# Fitting a nanobody to the acidic and aromatic face of a Knr4/Smi1-like protein

A surface that mixes carboxylates, hydrophobic side chains and bare glycine backbone asks a binder to cover its nonpolar patches without stranding its polar groups away from water. The site considered here, on a Knr4/Smi1-like domain-containing protein from Lachnospiraceae, posed that problem to a nanobody. All structures and binding outcomes were computed, not measured. Residues are numbered sequentially along each chain, not by an antibody scheme.

Target sequence: MKEDIESKLSRFNKSTSEVLFHSEKYGDFDKYINEAISGEGFIGEDNYLLLWEKDEIEELNDAYETQEFLSDIILIGSDGGDMAYGINKNGDYIEVPFIGMDDSEVAVVAANFEELIMFVAKKD

Starting nanobody: EVQLVESGGGLVQAGGSLRLSCVASGITLNSLAMAWYRQPPGNERDWVATIEFSVTRYADSVKGRFTVSRDNAKNTLYLQMNSLEPEDTATYYCWDGANKIWGQGTLVTVSS

Computed backbone of the complex, before any changes:
């Protein structure tokens, strides 16, 4: 059991919004997005995590032109800086730079939220 | 050299308003995330507001009172602060996510 996850989330403010994501453009991701946690804050001591609200996701993916640069990925947030987080068509969490965004730069980093939090907590 | 320089801080009475500016030099601002943070005396640096393209986000404590905006033609990030409270007293920092840099800060003191 990953019981120390709650201590890593002590400064992370989970969204309480009940707004649901729905998109014709990104409809294959509706289930994954609606099951994902949104919020912002620090993971552990120093690592910021921003997971966009459901009603922001389509607009930000359009603004970043995600479909131009990435295949079968929707972005869902960032480290508050130059690294984006997204979900692929298998429901896995990925990391990719905003600058130079390309499929070749995508790394799968977690299979679920708890693993994402552990990944973020260990970042330098 | 790349720098962010905040200005517009000062002493203001509760209920007043201030507008902070953060001017970038050595870089051209883009639409990636920029943020305002603040550090109250003796406390940790707290998130205040973020702008990313046209999407704005605010900490609950400032929502409805503060407005973040950006003018890329002027290479400047702004924070309009209205209805100031003594609890808003802090050094305010701008942060640019693309370059991972902080400004030097500008002090805001809100007296009751």
């Amino acid at each position: 059991m990953k019981e120390d996850i709650e201590s890593k989330l002590s400064r992370f403010n989970k969204s309480t919004s009940e707004v649901l994501f729905h998109s014709e453009k990104y409809g294959d991701f509706d289930k994954y997005i609606n099951e994902a946690i949104s919020g912002e804050g620090f993971i552990g001591e120093d690592n910021y995590l921003l997971l966009w609200e459901k009603d922001e996701i389509e607009e930000l993916n359009d603004a970043y032109e995600t479909q131009e640069f990435l295949s079968d990925i929707i972005l869902i947030g960032s480290d508050g800086g130059d690294m984006a987080y997204g979900i692929n068509k298998n429901g896995d969490y990925i990391e990719v730079p905003f600058i130079g965004m390309d499929d070749s730069e995508v790394a799968v980093v977690a299979a679920n939220f708890e693993e994402l939090i552990m990944f973020v907590a260990k970042k330098d | 050299e790349v720098q962010l320089v905040e200005s517009g801080g000062g002493l203001v009475q509760a209920g007043g308003s201030l507008r902070l500016s953060c001017v970038a030099s050595g870089i051209t601002l883009n639409s990636l995330a920029m943020a305002w943070y603040r550090q109250p005396p003796g406390n940790e640096r707290d998130w205040v507001a973020t702008i990313e393209f046209s999407v704005t986000r605010y900490a609950d404590s400032v929502k409805g009172r503060f407005t973040v905006s950006r003018d890329n033609a002027k290479n400047t990030l702004y924070l309009q602060m209205n209805s100031l409270e003594p609890e808003d007293t802090a050094t305010y920092y701008c942060w640019d996510g693309a370059n991972k840099i902080w400004g030097q800060g500008t002090l805001v003191t809100v007296s009751s």

In the starting model, the binder's CDR2 lay against a target helix, with F53 on target A63 and Y64, and V55 on target E56, E59 and L60. Binder E52 hydrogen-bonded to target W52 and Y64, and binder R57 formed a salt bridge with target E56. In CDR1, L32 met target Y64 and F98, while W95 of CDR3 rested on target G80. Each variant was made from the running best, initially this design.

## A33F/F53Y

A33F/F53Y yielded a binder predicted to be looser than the start. Binder A33 had lacked a steady partner, whereas F33 reached target Y48, L50 and G80. Binder Y53 kept the contacts of F53, and binder G97 gained a backbone hydrogen bond to target G80. These added contacts did not explain the decline.

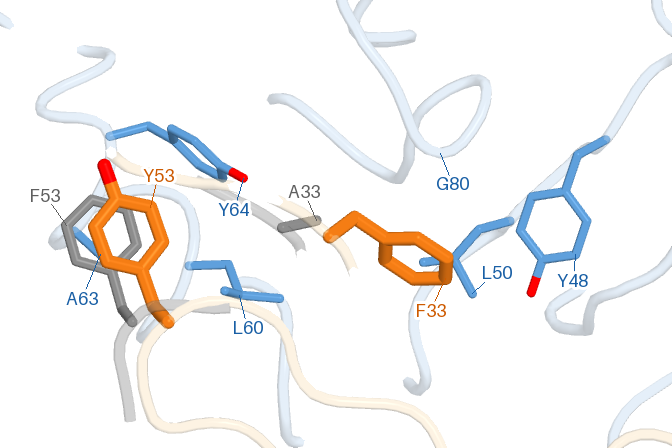
A33F/F53Y near target Y48, L50, A63, Y64 and G80, with old side chains gray, new ones orange and target residues blue. Only one of the repeated predictions is pictured each time, with dashes for its possible hydrogen bonds; the discussion ignores those that don't recur across predictions.

## V55I/G97N

Predicted affinity for V55I/G97N was compromised. Binder V55 had fitted against the target helix, and binder G97 had grazed target G80, G81 and D82. With both enlarged, the nanobody could not be placed reliably. Crowding was plausible at either position.

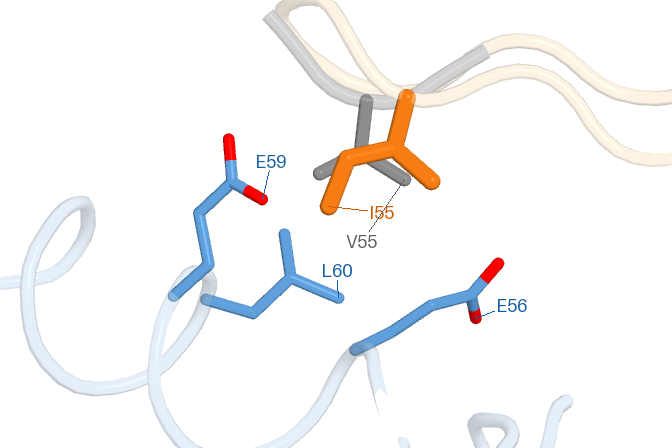
V55I beside target E56, E59 and L60.

## R57P

R57P seemed to hurt modelled binding. The arginine had lain against target L50 and paired with target E56, and no dependable complex emerged with proline. Besides removing that long side chain, proline restricts the backbone and may have distorted the end of CDR2.

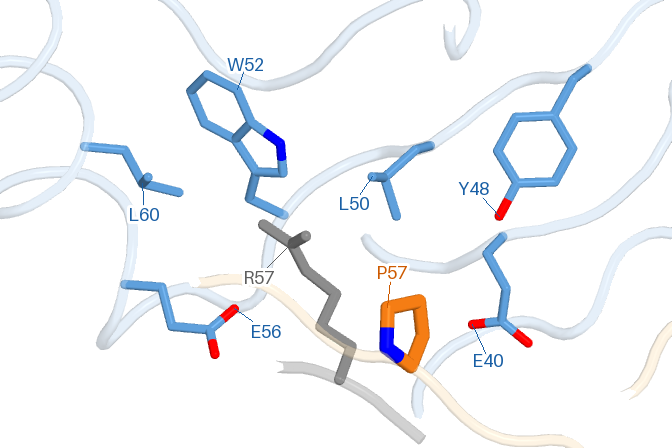
R57P with target Y48, L50, W52 and E56.

## E52R/F53I

E52R/F53I was predicted to loosen the complex. Binder E52 had hydrogen-bonded to target W52 and Y64, with binder F53 packed alongside, but the variant's placement was uncertain. Arginine cannot accept a hydrogen bond from tryptophan as glutamate can, which may have mattered, although the loss of the F53 ring could also have contributed.

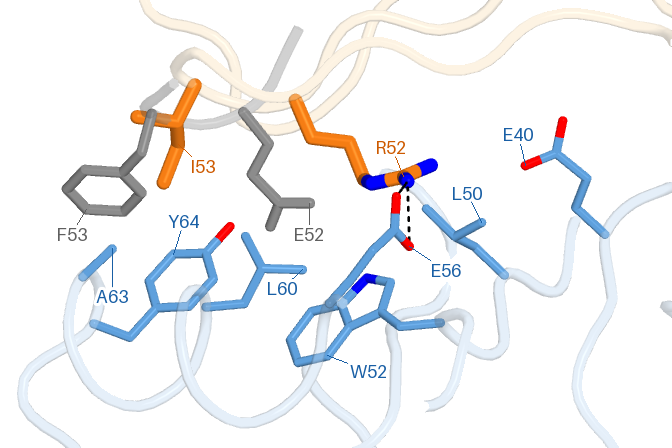
E52R/F53I among target W52, L60, A63 and Y64.

## L32F

Computed affinity improved with L32F, which became the running best. Leucine had reached only target Y64 and F98; phenylalanine kept both and extended to target G81, D82 and I99. Elsewhere, binder A33 settled on target G80, binder Y37 hydrogen-bonded to target E40, and binder W95 met target Y48. A broad, flat ring probably suited the span between the target's glycine-rich loop and its hydrophobic F98 and I99.

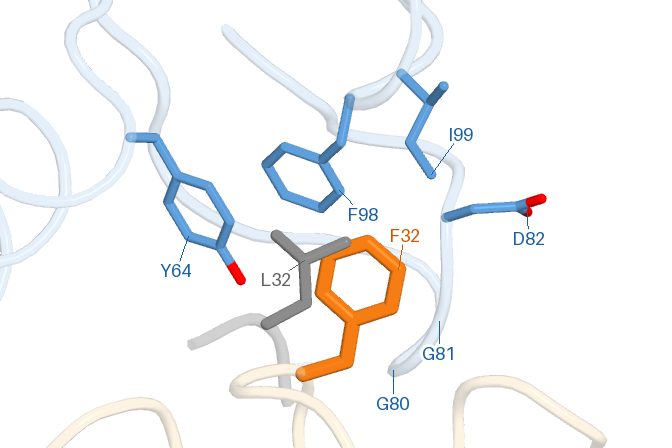
L32F with target Y64, G81, D82, F98 and I99.

## E52S/W95S

E52S/W95S appeared to harm predicted binding severely. The edits removed both the binder carboxylate that engaged target W52 and Y64 and the indole that covered target F42, Y48 and G80. No trustworthy arrangement remained. Serine was probably too short for one or both roles.

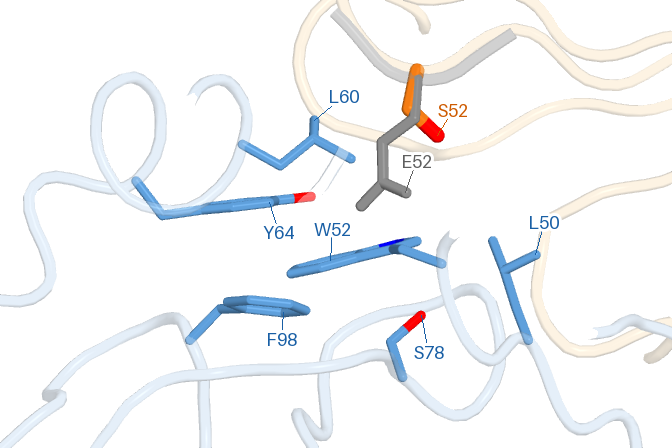
E52S near target W52, Y64 and S78, with the variant laid onto the earlier design's pose.

## E52D/V55I

Applied to the running best, E52D/V55I gave a looser binder in the prediction. Binder D52 preserved the hydrogen bonds to target W52 and Y64, but packed against target L50 instead of W52, L60 and Y64. Binder I55 lacked valine's contact with target E59, and binder F32 left target Y64. Even these conservative edits apparently disturbed the fit along the helix.

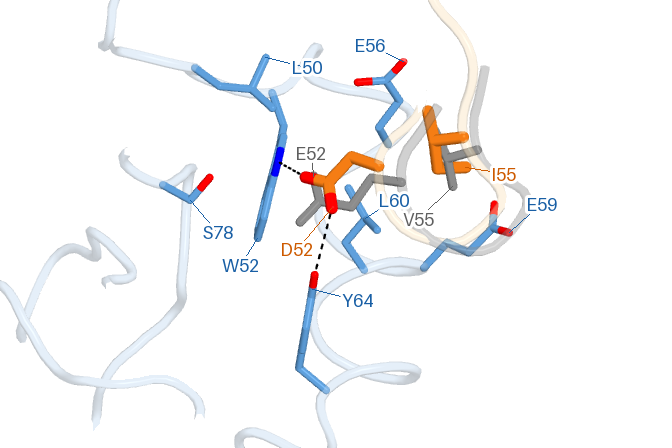
E52D/V55I with target L50, W52, E56, L60 and Y64.

## S31K/A33S

Expected affinity fell with S31K/A33S. Binder S31 had brushed target Y64, whereas K31 found no lasting partner, and S33 only skimmed target G80, where alanine had packed. Binder E44 regained a salt bridge with target R11, but binder F32 lost target G81 and D82, and binder Y37 lost its bond to target E40. Added positive charge was thus no assured benefit on this acidic target.

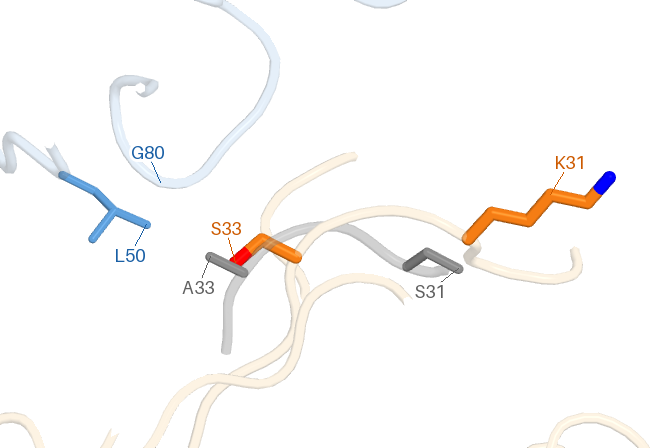
S31K/A33S near target L50 and G80.

## F32I/W95I

F32I/W95I seemed detrimental to computed binding. Binder F32 had spanned target Y64, G81, D82, F98 and I99, and binder W95 had covered target F42, Y48 and G80. Neither isoleucine held a persistent contact, suggesting that compact, branched side chains lacked the reach of the rings.

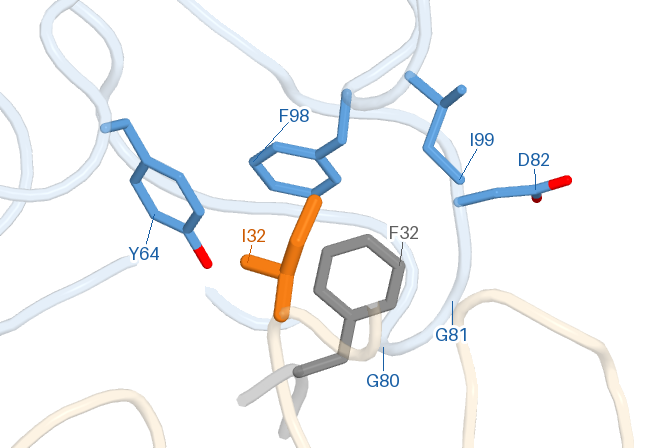
F32I with target Y64, G81, D82, F98 and I99.

## M34N/F53D

M34N/F53D yielded a binder predicted to be tighter, and both edits were carried forward. Binder position 34 had no steady target contact before or after. Binder F53 had packed against target L60, A63 and Y64, whereas D53 merely grazed the helix. Binder E52 gained a hydrogen bond to target S78 and shifted its packing from target W52 and L60 to L50, while binder F32 lost target Y64. The repositioned glutamate may have helped, but the contacts did not clearly explain the gain or assign it to either edit.

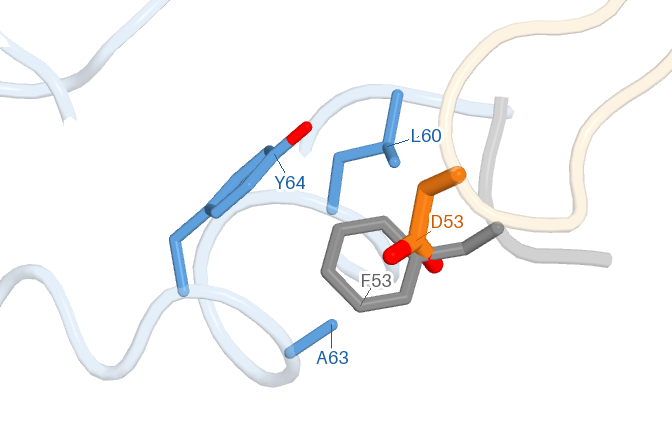
F53D beside target L60, A63 and Y64.

## G97Q

Predicted affinity for G97Q was severely compromised. Binder G97 had sat at the margin of target G80 and G81, and with glutamine the complex could not be modelled with confidence. Since this edit came alone, it suggested that CDR3 needed either glycine's small size or its backbone freedom here.

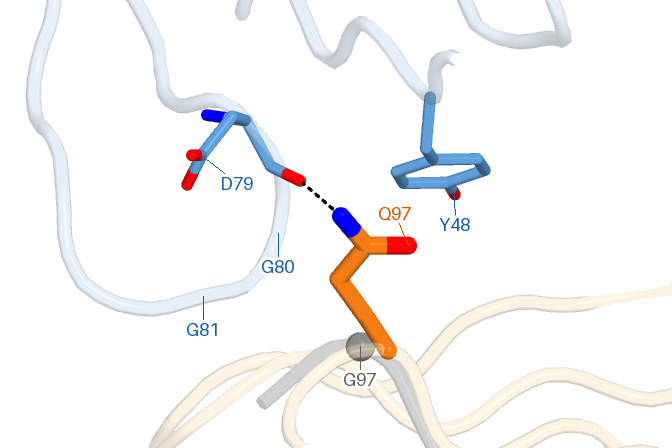
G97Q with target Y48, D79, G80 and G81.

## F32Y/R57L

F32Y/R57L appeared to hurt modelled binding greatly. Binder Y32 retained target G81, D82 and F98 but lost I99. Binder L57 touched target L50 and E56 without arginine's salt bridge. Binder D53 gained packing against target Y64, while binder Y37 left target F42. A hydroxyl near a hydrophobic patch, the missing charge pair, or both could have been responsible.

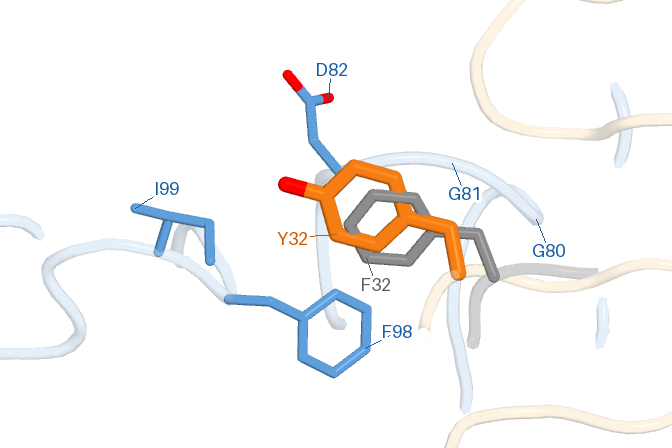
F32Y among target G81, D82, F98 and I99.

## N30T/R57F

N30T/R57F produced a far tighter predicted binder and became the running best. Neither residue at binder position 30 engaged the target steadily. Binder F57 gave up the salt bridge but lay against target L50, W52, E53 and E56, and binder D60 gained a hydrogen bond to target T16. The ring plausibly suited a surface formed by leucine, tryptophan and the nonpolar stems of glutamates, although a contribution from T30 could not be excluded.

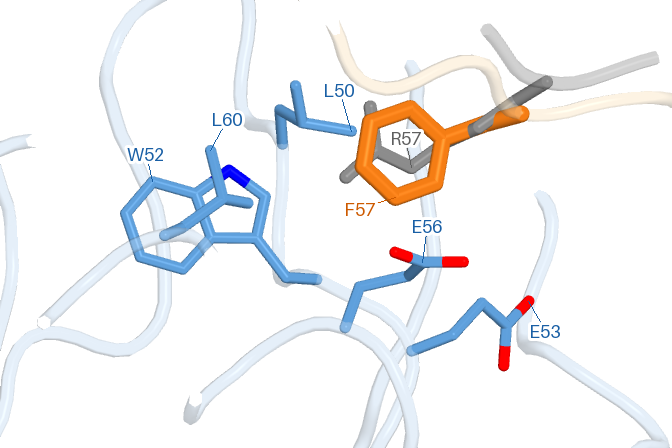
R57F with target L50, W52, E53 and E56.

## F57Y

Computed affinity dropped sharply with F57Y. Tyrosine kept target L50 and E53 but lost W52 and E56, and the bond between binder D60 and target T16 disappeared. The only chemical addition was a hydroxyl, which may have displaced the ring because it lacked room or was costly to remove from water.

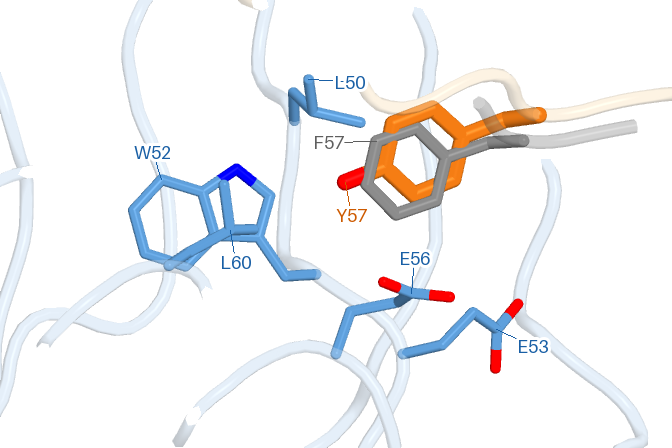
F57Y beside target L50, W52, E53 and E56.

## E52L/V55R

E52L/V55R seemed very damaging to predicted binding. Binder E52 had hydrogen-bonded to target W52 and S78, and binder V55 had nestled against target E56, E59 and L60. The variant had no reliable bound geometry. Leucine could not supply those bonds, and arginine may have been too bulky despite the nearby acids.

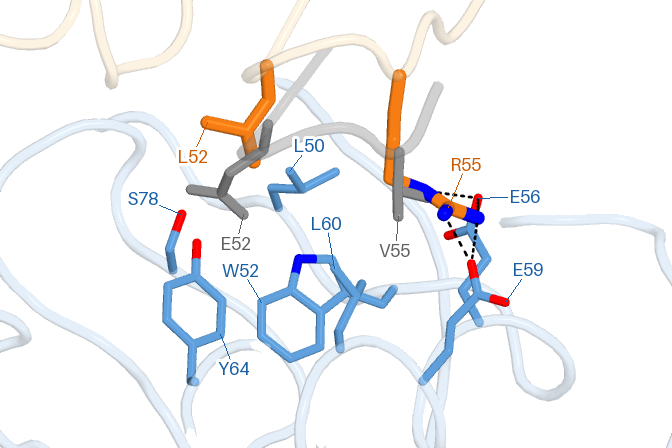
E52L/V55R with target W52, E56, E59, L60 and S78.

## F32L

The reversion F32L was predicted to give a much looser binder. Leucine still touched target G81 and F98 but no longer reached D82 or I99. This mirrored the earlier gain from L32F and supported the inference that the ring's wider coverage mattered.

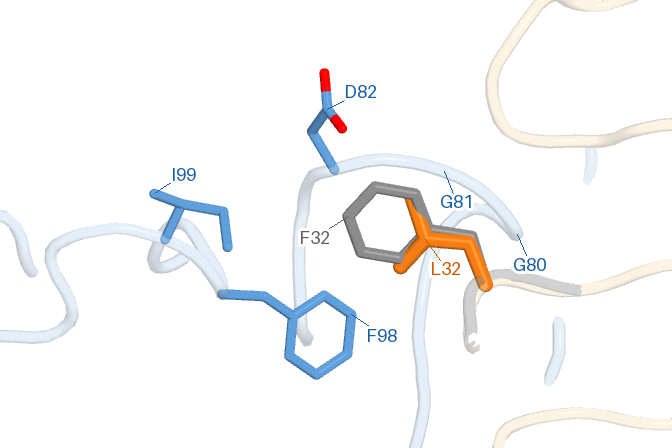
F32L near target G81, D82, F98 and I99.

## T50G/F57Y

Expected affinity for T50G/F57Y was greatly reduced. Glycine abolished the hydrogen bond from binder T50 to target Y48, binder Y57 kept only target L50 and E56, and binder Y37 lost its bond to target E40. Because F57Y alone had already been very unfavorable, the cost of T50G remained unresolved.

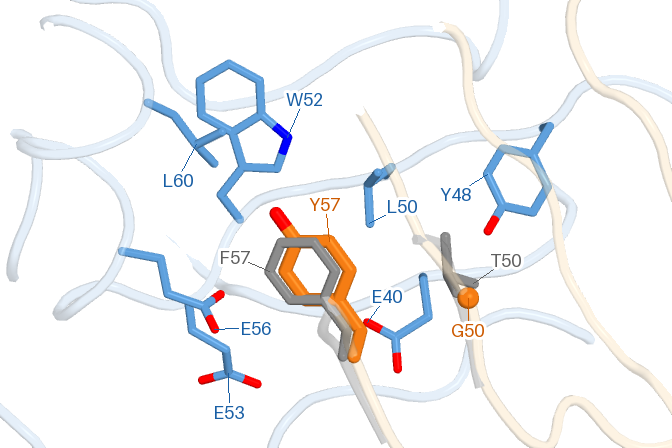
T50G/F57Y with target E40, Y48, L50, W52 and E56.

## T50S/G97S

T50S/G97S appeared to impair computed binding heavily. Binder T50 had bonded to target Y48, and binder G97 had lightly touched target G80 and G81; the variant could not be positioned with any certainty. Serine kept a hydroxyl at position 50, and G97Q had also fared badly, so suspicion fell on position 97, though threonine's methyl group might have mattered too.

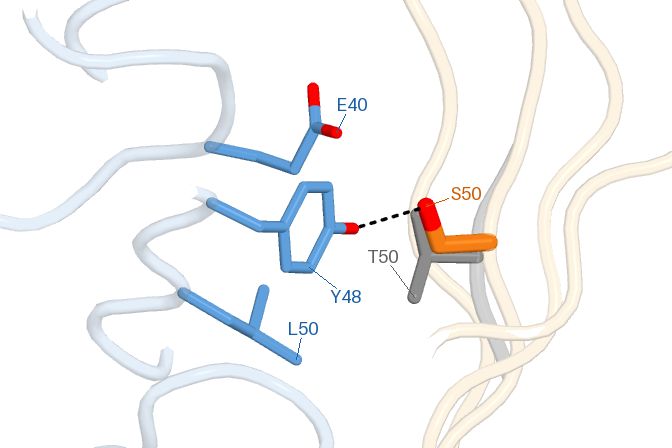
T50S beside target E40, Y48 and L50.

## D53L/V55L

D53L/V55L yielded a binder modelled as looser than the running best. Binder L53 packed against target L60 and Y64, which aspartate had only brushed. However, binder L55 lacked valine's contact with target E59, and binder F57 lost target E53. The extra hydrophobic bulk may have shifted CDR2 along the helix.

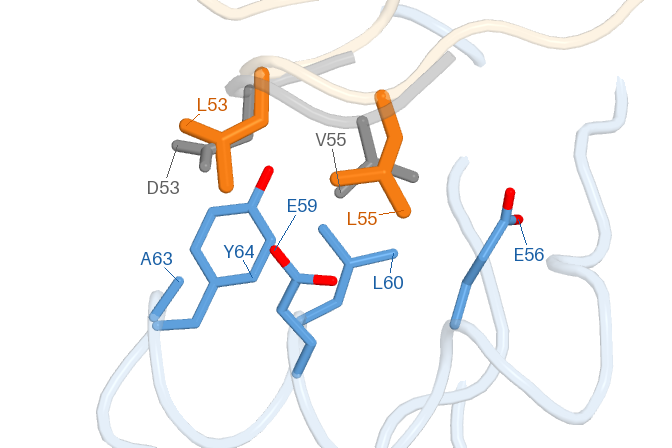
D53L/V55L with target E56, E59, L60 and Y64.

## N30T/L32F/M34N/F53D/R57F

The overall best design combined N30T/L32F/M34N/F53D/R57F. It was predicted to bind far better than the start, and its interface was modelled with confidence.

Final sequence: EVQLVESGGGLVQAGGSLRLSCVASGITLTSFANAWYRQPPGNERDWVATIEDSVTFYADSVKGRFTVSRDNAKNTLYLQMNSLEPEDTATYYCWDGANKIWGQGTLVTVSS

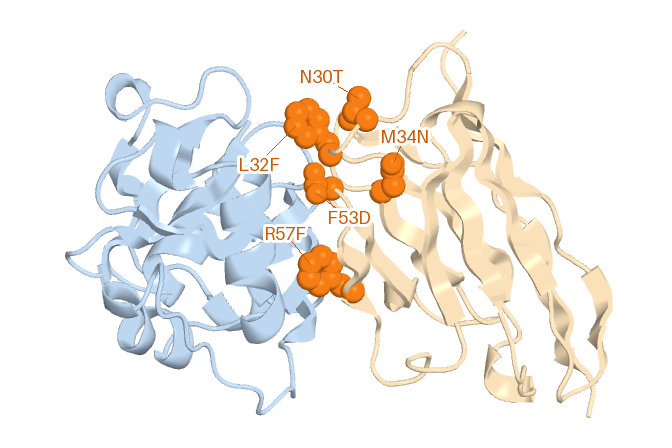
The whole final complex, with the target pale blue, the binder pale orange and side chains that differ from the start as orange spheres.

The predictions favored phenylalanine at binder position 32, across target G81, D82, F98 and I99, and at binder position 57, against target L50, W52, E53 and E56. Leucine at 32 and tyrosine at 57 were each costly alone. Between these rings, the favored design placed binder E52 in hydrogen bonds with target W52 and S78, the hydroxyl of binder T50 on target Y48, and a compact V55 on the target helix.

Small binder residues were preferred beside the target's glycine-rich loop: G97, and A33, whose backbone bonded to that of target G80. The binder's aromatic Y37, W95 and W102 gathered around target F42, with W95 also on target Y48. Binder Y37 and W47 engaged target E40, and binder D60 bonded to target T16. Binder T30, N34 and D53 arrived in paired edits, so their individual value remained unknown.

The predictions disfavored proline at binder position 57, a side chain at 97, and every variant that replaced E52 or W95 or enlarged V55, although those last positions were only changed alongside others. Despite the target's acidity, they favored closely fitted aromatic rings and well-placed hydrogen bonds over added positive charge.